How does a protein grip a greasy helix that sits beside a highly charged loop? This site on a bacterial flavodoxin presents both: aromatic and aliphatic side chains along the helix, and glutamates mixed with arginines just before it. The binder is a nanobody. All structures and outcomes here are computed predictions, and none has been measured.

Target sequence: MKILVVFYSWKGKTRLVASSISKVLGADLKEIKEIEERRGPFSFLSAGYSAARGECSKIKPFDFKLEAYDLIFLGTPVWAMRPAPAVNAFISKAKLKGKKFVLFATMGIFGGKKTISIVKEMIEAKQGRVVSSFIVIKTGGVKREEMIRRAEEIAKKFIKQGRKEVR

Starting nanobody: QVQLQESGGGLVQAGGSLRLSCAASGTINNIVVLGWYRQAPGKERELVAGISLNGFTEYADSVKSRFTISRDNAKNTVYLQMNSLKPEDTAVYYCAARPPTGRYKDYWGQGTQVTVSS

This is the structural model for those sequences.
């Protein structure tokens, strides 16, 4: 089984989770990057506004050749109870027919389930298949080491029970 | 092009209140975020408060519960109600605006002085 982890990360927390999962699974790792950095005044508010509207941001060139992979992990931070605009852009551009996905979201307090549902709907509308999902909480003073441990535990559980069920 | 005009600054005693206004004018539609930064002498410019077109707000921890930001979208005007003012609130307060796209430069006002005496 050849696995790919695709993700967008703004402040590094989703990247930390994606990297940890990739290491445990022996998966390839590809980051979606936006052309323009989200900085300057009110960057948190503007990011939330864009996500709340379901916008697609402009992303840097990305290798959309997914045919080599049996399973794709797709990760997003939760912004305003929605996926990040860069993830919307990836989904809109990729050929997803027949591809299998595991979705994950990194969230503060709320919105992980809504975010996952939205990403699932977009993938299924393009004839992709979502076989599993999970949420990683990043609030409450959660430290880098603890986020790594949580991501590794999730990936190890996936190996024990998920690979046989993902055909 | 967007112009930002601040008003409402001045001198006030500690414990007092001021209300700042910032009117945005020009050719850019739908300014996504309007709000305030401040800069005290010898310090870096820092966030005070911001409000998005759909009403989301952000406040610096140092001003929570004392300052309230509000917005009139029809007038592209943002207001900052500053209560329980402290000497450490003394700064030049700058209105700032972020347009809908990330490719445009952000806009800054010329600033209005707020001085809080003890």
């Amino acid at each position: 089984m050849k696995i790919l982890v695709v993700f967008y990360s703004w402040k590094g927390k989703t990247r930390l989770v994606a990297s940890s999962i990739s290491k445990v699974l022996g998966a390839d790792l590809k980051e979606i990057k936006e052309i323009e950095e989200r900085r300057g005044p009110f960057s948190f508010l503007s990011a939330g506004y864009s996500a709340a509207r379901g916008e697609c941001s402009k992303i840097k060139p990305f290798d959309f050749k997914l045919e080599a992979y049996d399973l794709i992990f797709l990760g997003t931070p939760v912004w305003a109870m929605r996926p990040a605009p860069a993830v919307n852009a990836f989904i809109s551009k990729a050929k997803l027919k027949g591809k299998k996905f595991v979705l994950f979201a990194t969230m503060g307090i709320f919105g992980g389930k809504k975010t996952i549902s939205i990403v699932k709907e977009m993938i299924e509308a393009k004839q992709g298949r979502v076989v599993s999902s999970f949420i990683v909480i990043k609030t409450g003073g959660v430290k880098r080491e603890e986020m790594i441990r949580r991501a590794e535990e999730i990936a190890k559980k996936f190996i024990k029970q998920g690979r046989k069920e993902v055909r | 092009q967007v112009q930002l005009q601040e008003s409402g600054g001045g001198l006030v005693q500690a414990g007092g209140s001021l209300r700042l206004s910032c009117a945005a004018s020009g050719t850019i539609n739908n300014i996504v975020v309007l709000g305030w930064y401040r800069q005290a002498p010898g310090k870096e410019r820092e966030l005070v408060a911001g409000i998005s077109l759909n009403g989301f707000t952000e406040y610096a921890d140092s001003v929570k519960s004392r300052f309230t930001i509000s917005r009139d979208n029809a007038k592209n005007t943002v207001y900052l109600q500053m209560n329980s003012l402290k000497p450490e609130d003394t700064a030049v307060y700058y209105c700032a605006a972020r347009p809908p796209t990330g490719r445009y430069k952000d806009y800054w006002g010329q600033g209005t002085q707020v001085t809080v005496s003890s």

Numbering runs sequentially along each chain, not by an antibody scheme. Each variant is compared with the baseline, the best design so far, and every swap is in the binder.

Binder F56, in CDR2, rests against target A80. What happens to predicted affinity when F56→M is introduced?

Result: Predicted affinity rises, and M56 enters the baseline. It leaves A80 for target L45, G48 and Y49, while binder R98 loses contact with target G40. A flexible, unbranched side chain probably follows the helix surface better than a rigid ring.

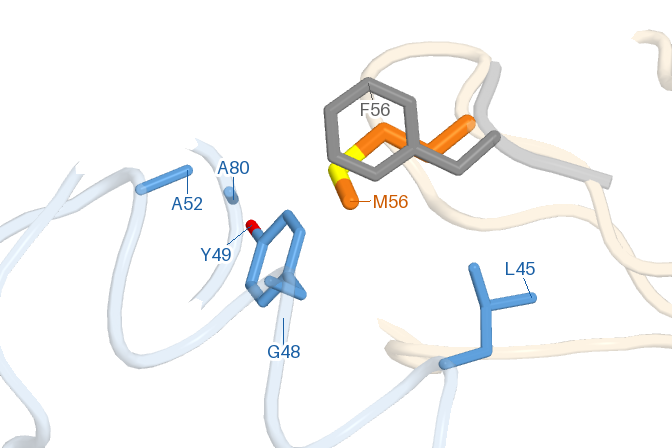
F56→M near target L45, G48, Y49 and A80, with the old side chain gray, the new one orange and target residues blue. Dashes in these pictures mark polar contacts in a single prediction; the text follows the consensus of the predictions, so the two can differ.

Binder E58 in CDR2 contacts target L45. In CDR3, R98 hydrogen-bonds to target S46 and the backbone of R39 and P41, while Y104 grazes target E36. Is E58→Q + R98→M + Y104→N predicted to bind more or less avidly?

Result: Far less avidly, with no reliable bound arrangement predicted. Methionine cannot replace arginine's hydrogen bonds, a plausible cause, but the swaps are not tested separately.

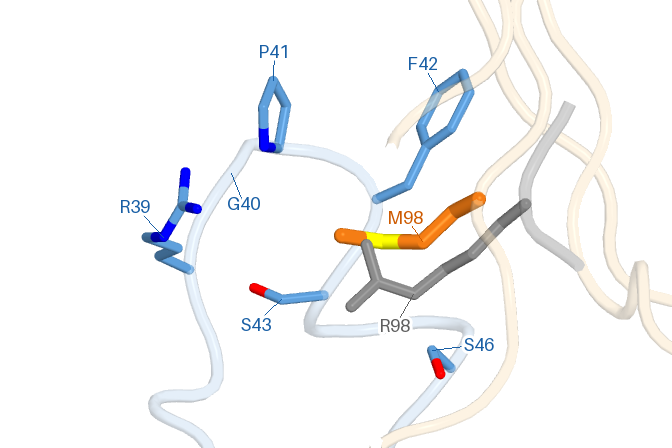
R98→M beside the target stretch from R39 to S43, and S46.

Binder G50, in CDR2, lies at the edge of contact with target F42 and L45. Is modelled binding preserved with G50→P?

Result: No, modelled binding is greatly reduced, and the nanobody finds no convincing placement. Proline may distort the strand or crowd the space that glycine leaves for these target side chains.

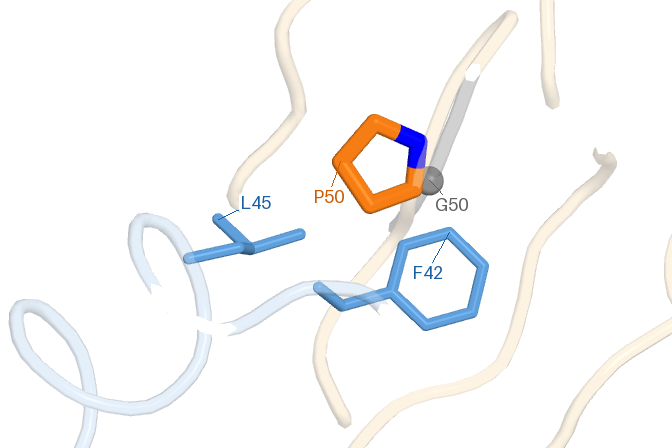
G50→P, laid onto the earlier design's pose, with target F42 and L45.

Binder M56 lies against target L45, G48 and Y49. What does M56→L do to affinity?

Result: Predicted affinity falls sharply, and no dependable complex emerges. Hydrophobicity alone seems insufficient: branched leucine, like phenylalanine, may fit this surface less well than slender methionine.

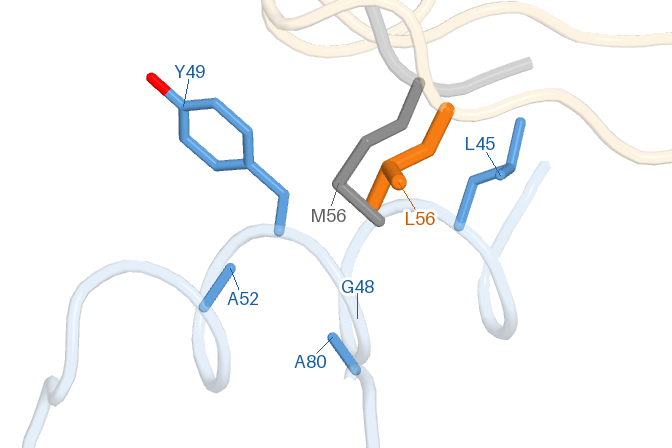
M56→L with target L45, G48, Y49, A52 and A80.

Binder G50 offers no side chain to nearby target F42 and L45. Does the G50→R variant bind more or less avidly than the baseline?

Result: Much less avidly, by prediction, and its position on the target is uncertain. Since both proline and arginine fare badly, the likely requirement here is empty space.

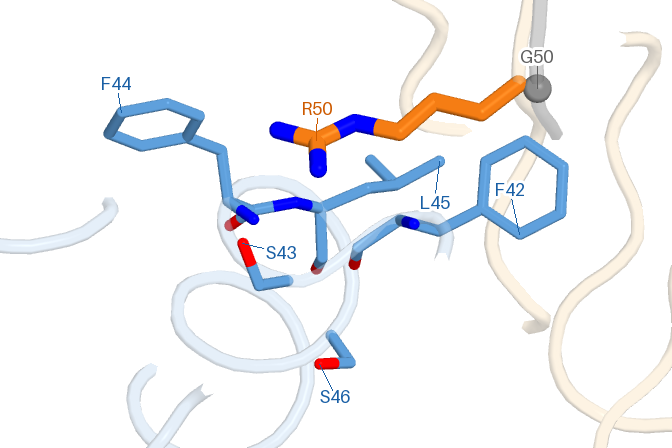
G50→R, laid onto the earlier design's pose, with target F42 through S46.

Binder E58 touches target L45. Does binding survive the charge reversal E58→K?

Result: Predicted binding is preserved and improved, so K58 is kept. It contacts target F44 as well as L45, perhaps because lysine's longer hydrocarbon stem suits these nonpolar groups. Other contacts shift too. Binder L47 reaches target P41, and R98 gains a hydrogen bond to target S43. Binder M56 leaves L45, and Y37 and R98 lose their hydrogen bonds to the target backbone at F42 and P41, respectively.

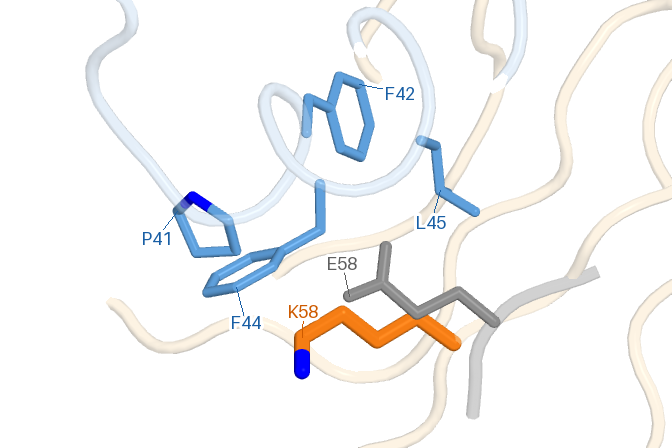
E58→K with target P41, F42, F44 and L45.

Binder V32 in CDR1 contacts target S46 and Y49, T57 in CDR2 brushes target L45, and T101 in CDR3 has no consistent partner. How does affinity respond to V32→I + T57→I + T101→S?

Result: Computed affinity holds steady, and the baseline stays. Both isoleucines keep the old contacts and S101 only skims target E36, so the interface gains little.

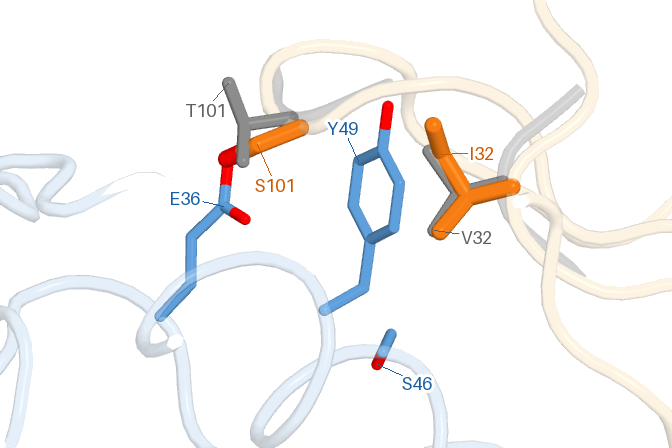
V32→I and T101→S with target E36, S46 and Y49.

Binder N54, in CDR2, sits against target Y49. Does N54→Y make binding more or less avid?

Result: Less avid in the prediction, even though Y54 keeps Y49 and adds target A52 and R53. The contacts do not explain the loss, and touching more of the target is no guarantee of improvement.

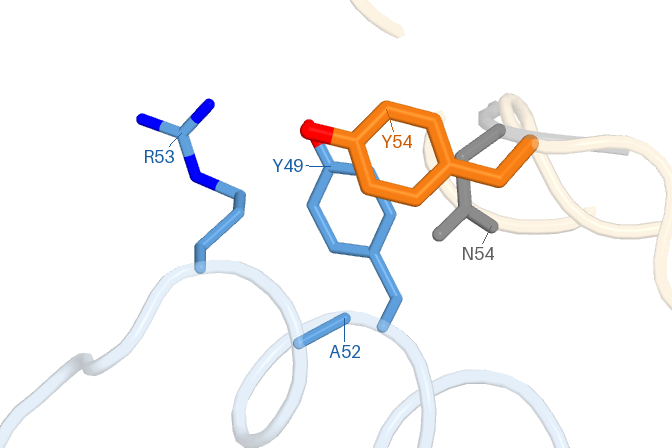
N54→Y with target Y49, A52 and R53.

Binder V32 meets target S46 and Y49. Is binding preserved with V32→I alone?

Result: Yes, predicted binding is essentially preserved, and the baseline is unchanged. I32 has the same partners, suggesting that the extra carbon fits but finds nothing new.

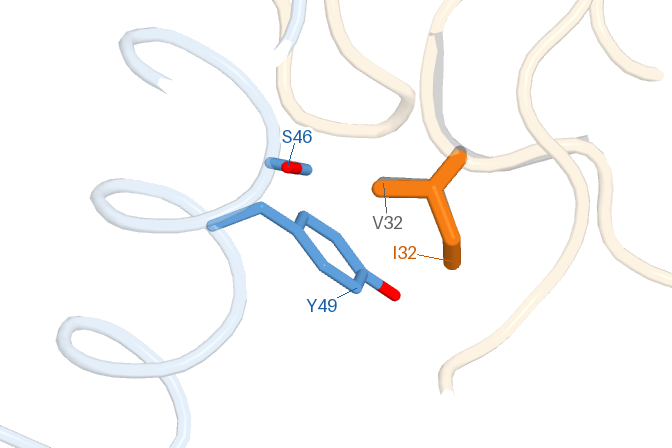
V32→I with target S46 and Y49.

Binder V32 and CDR2's L53 share target Y49, with V32 also touching S46, while G102 in CDR3 grazes target E36. What happens to affinity with V32→K + L53→V + G102→R?

Result: Predicted affinity drops steeply, leaving no trustworthy docking. A charge and a shorter side chain beside Y49 could spoil its nonpolar surroundings, though R102 may also contribute.

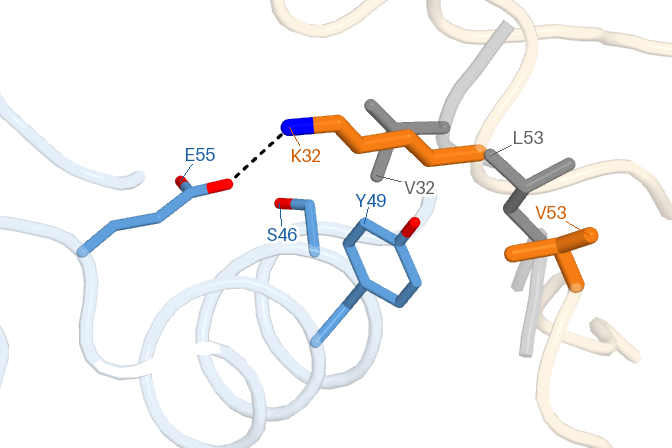
V32→K and L53→V with target S46, Y49 and E55.

Binder G35, in CDR1, makes glancing contact with target F42. Does the G35→V variant bind more or less avidly?

Result: It is expected to bind far less avidly, with no well-defined complex. Valine probably fills room needed by the F42 ring, which binder V33, Y37, L47 and A96 surround.

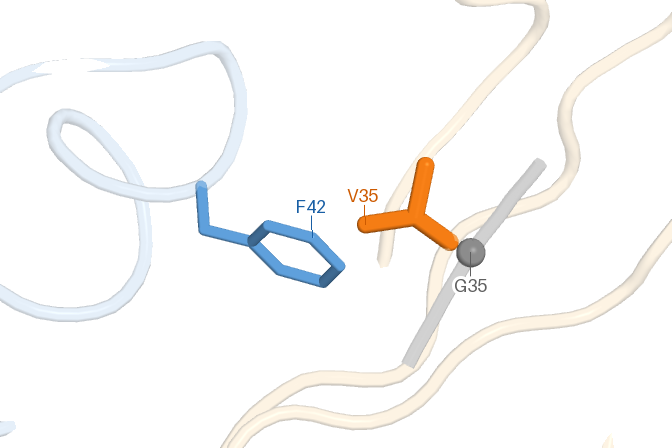
G35→V with target F42.

Binder V32 contacts target S46 and Y49, G102 brushes target E36, and Y104 now has no stable partner. Is binding preserved with V32→I + G102→D + Y104→N?

Result: Modelled binding is preserved and improved, and all three swaps join the baseline. N104 hydrogen-bonds to the backbone of target E37 and R39 and leans on R39. I32 keeps the same partners, while D102 sits near the like charge of target E36. The small amide's new bonds are the likeliest benefit, given that V32→I alone is neutral, but no variant isolates them.

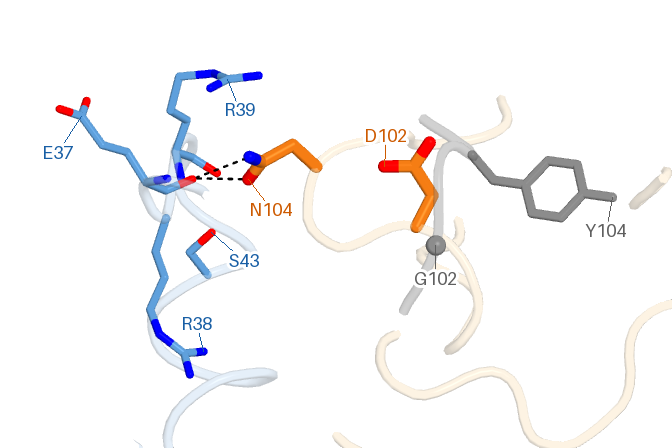
Y104→N and G102→D, with the old binder laid onto the new pose, near target E37, R38, R39 and S43.

Binder L53 touches target Y49, and R98 contacts target F42 while hydrogen-bonding to S43 and the R39 backbone. In CDR3, R103 forms a salt bridge with target E34, bonds to the E36 backbone, and lies along E36 and the like-charged R38. What does L53→I + R98→H + R103→K do to affinity?

Result: Predicted affinity falls a long way. I53 keeps Y49, but H98 retains only F42, K103 merely grazes E36 and R39, and binder N104 stops leaning on R39. The lost polar bonds are a likely cause, though no single swap can be blamed.

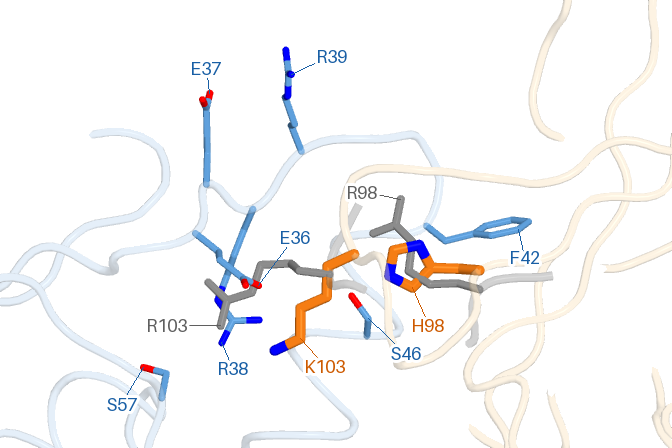
R103→K and R98→H with target E36 through R39, F42 and S46.

Binder K58 spans target F44 and L45. Is binding more or less avid after K58→V?

Result: Less avid, as computed. V58 keeps L45 but loses F44. Together with lysine's advantage over glutamate, this suggests that reach matters, although positive charge may help too.

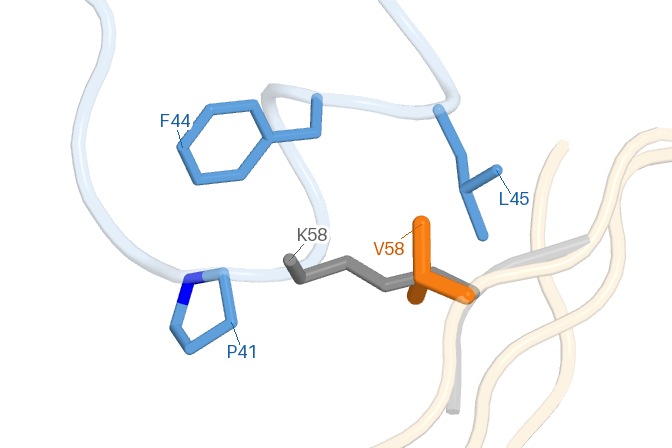
K58→V with target P41, F44 and L45.

Binder A96, at the base of CDR3, touches target F42. Is binding preserved with A96→S?

Result: Yes, predicted binding is about the same, and alanine stays. S96 still meets F42, so small size may matter more here than polarity.

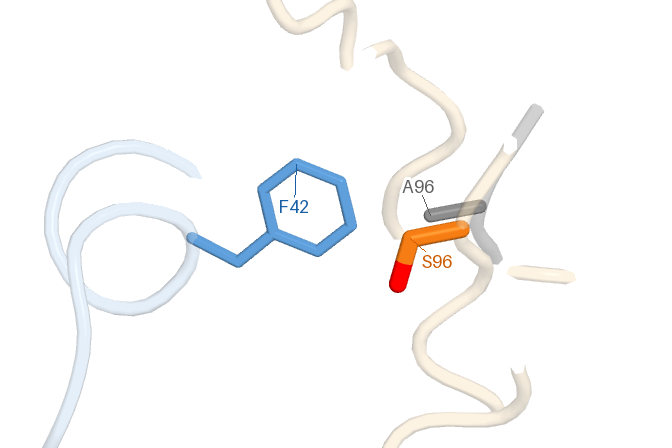
A96→S with target F42.

Binder R103 pairs with target E34, bonds to the E36 backbone and lies close to R38. What happens to affinity with R103→Y?

Result: Predicted affinity holds steady, and arginine stays. Y103 rests on E34 and E36 without the salt bridge or backbone bond. Ring contact, along with relief of repulsion from R38, may compensate.

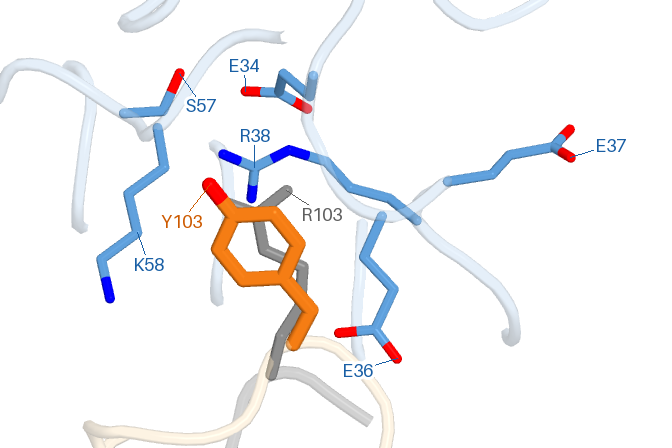
R103→Y with target E34, E36, E37 and R38.

The best design carries V32→I + F56→M + E58→K + G102→D + Y104→N. It is predicted to bind far better than the starting nanobody, with moderate confidence in the modelled interface.

Final sequence: QVQLQESGGGLVQAGGSLRLSCAASGTINNIIVLGWYRQAPGKERELVAGISLNGMTKYADSVKSRFTISRDNAKNTVYLQMNSLKPEDTAVYYCAARPPTDRNKDYWGQGTQVTVSS

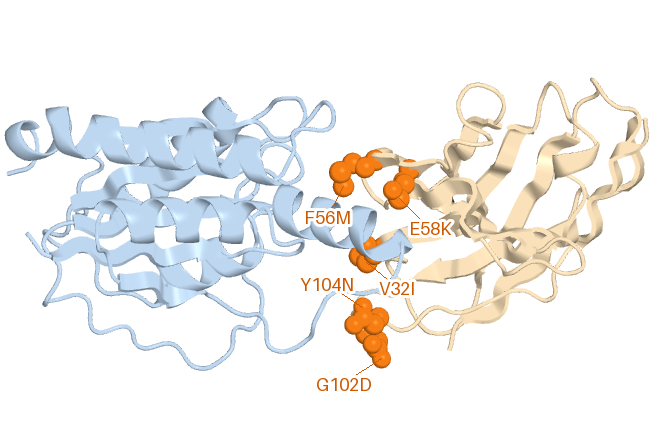
The whole final complex, with the target pale blue, the binder pale orange and side chains that differ from the start as orange spheres.

The predictions favor a closely fitted, mostly nonpolar cradle for the target helix. Binder V33, Y37, L47 and A96 enclose target F42, with glycines at 35 and 50 apparently leaving it room. Position 96 accepts alanine or serine. Target Y49 is met by valine or isoleucine at 32, along with L53, N54 and a flexible methionine at 56, while a long lysine at 58 covers target F44 and L45.

Along the charged loop, the predictions favor designs that hydrogen-bond to the target backbone through binder R98 and N104, although neither is tested alone. Position 103 takes arginine or tyrosine, so its salt bridge appears replaceable. The changes to avoid in the binder are added bulk at 35 or 50, leucine or phenylalanine at 56, tyrosine at 54, valine or glutamate at 58, and combinations that remove R98 or put a charge at 32 while shortening 53.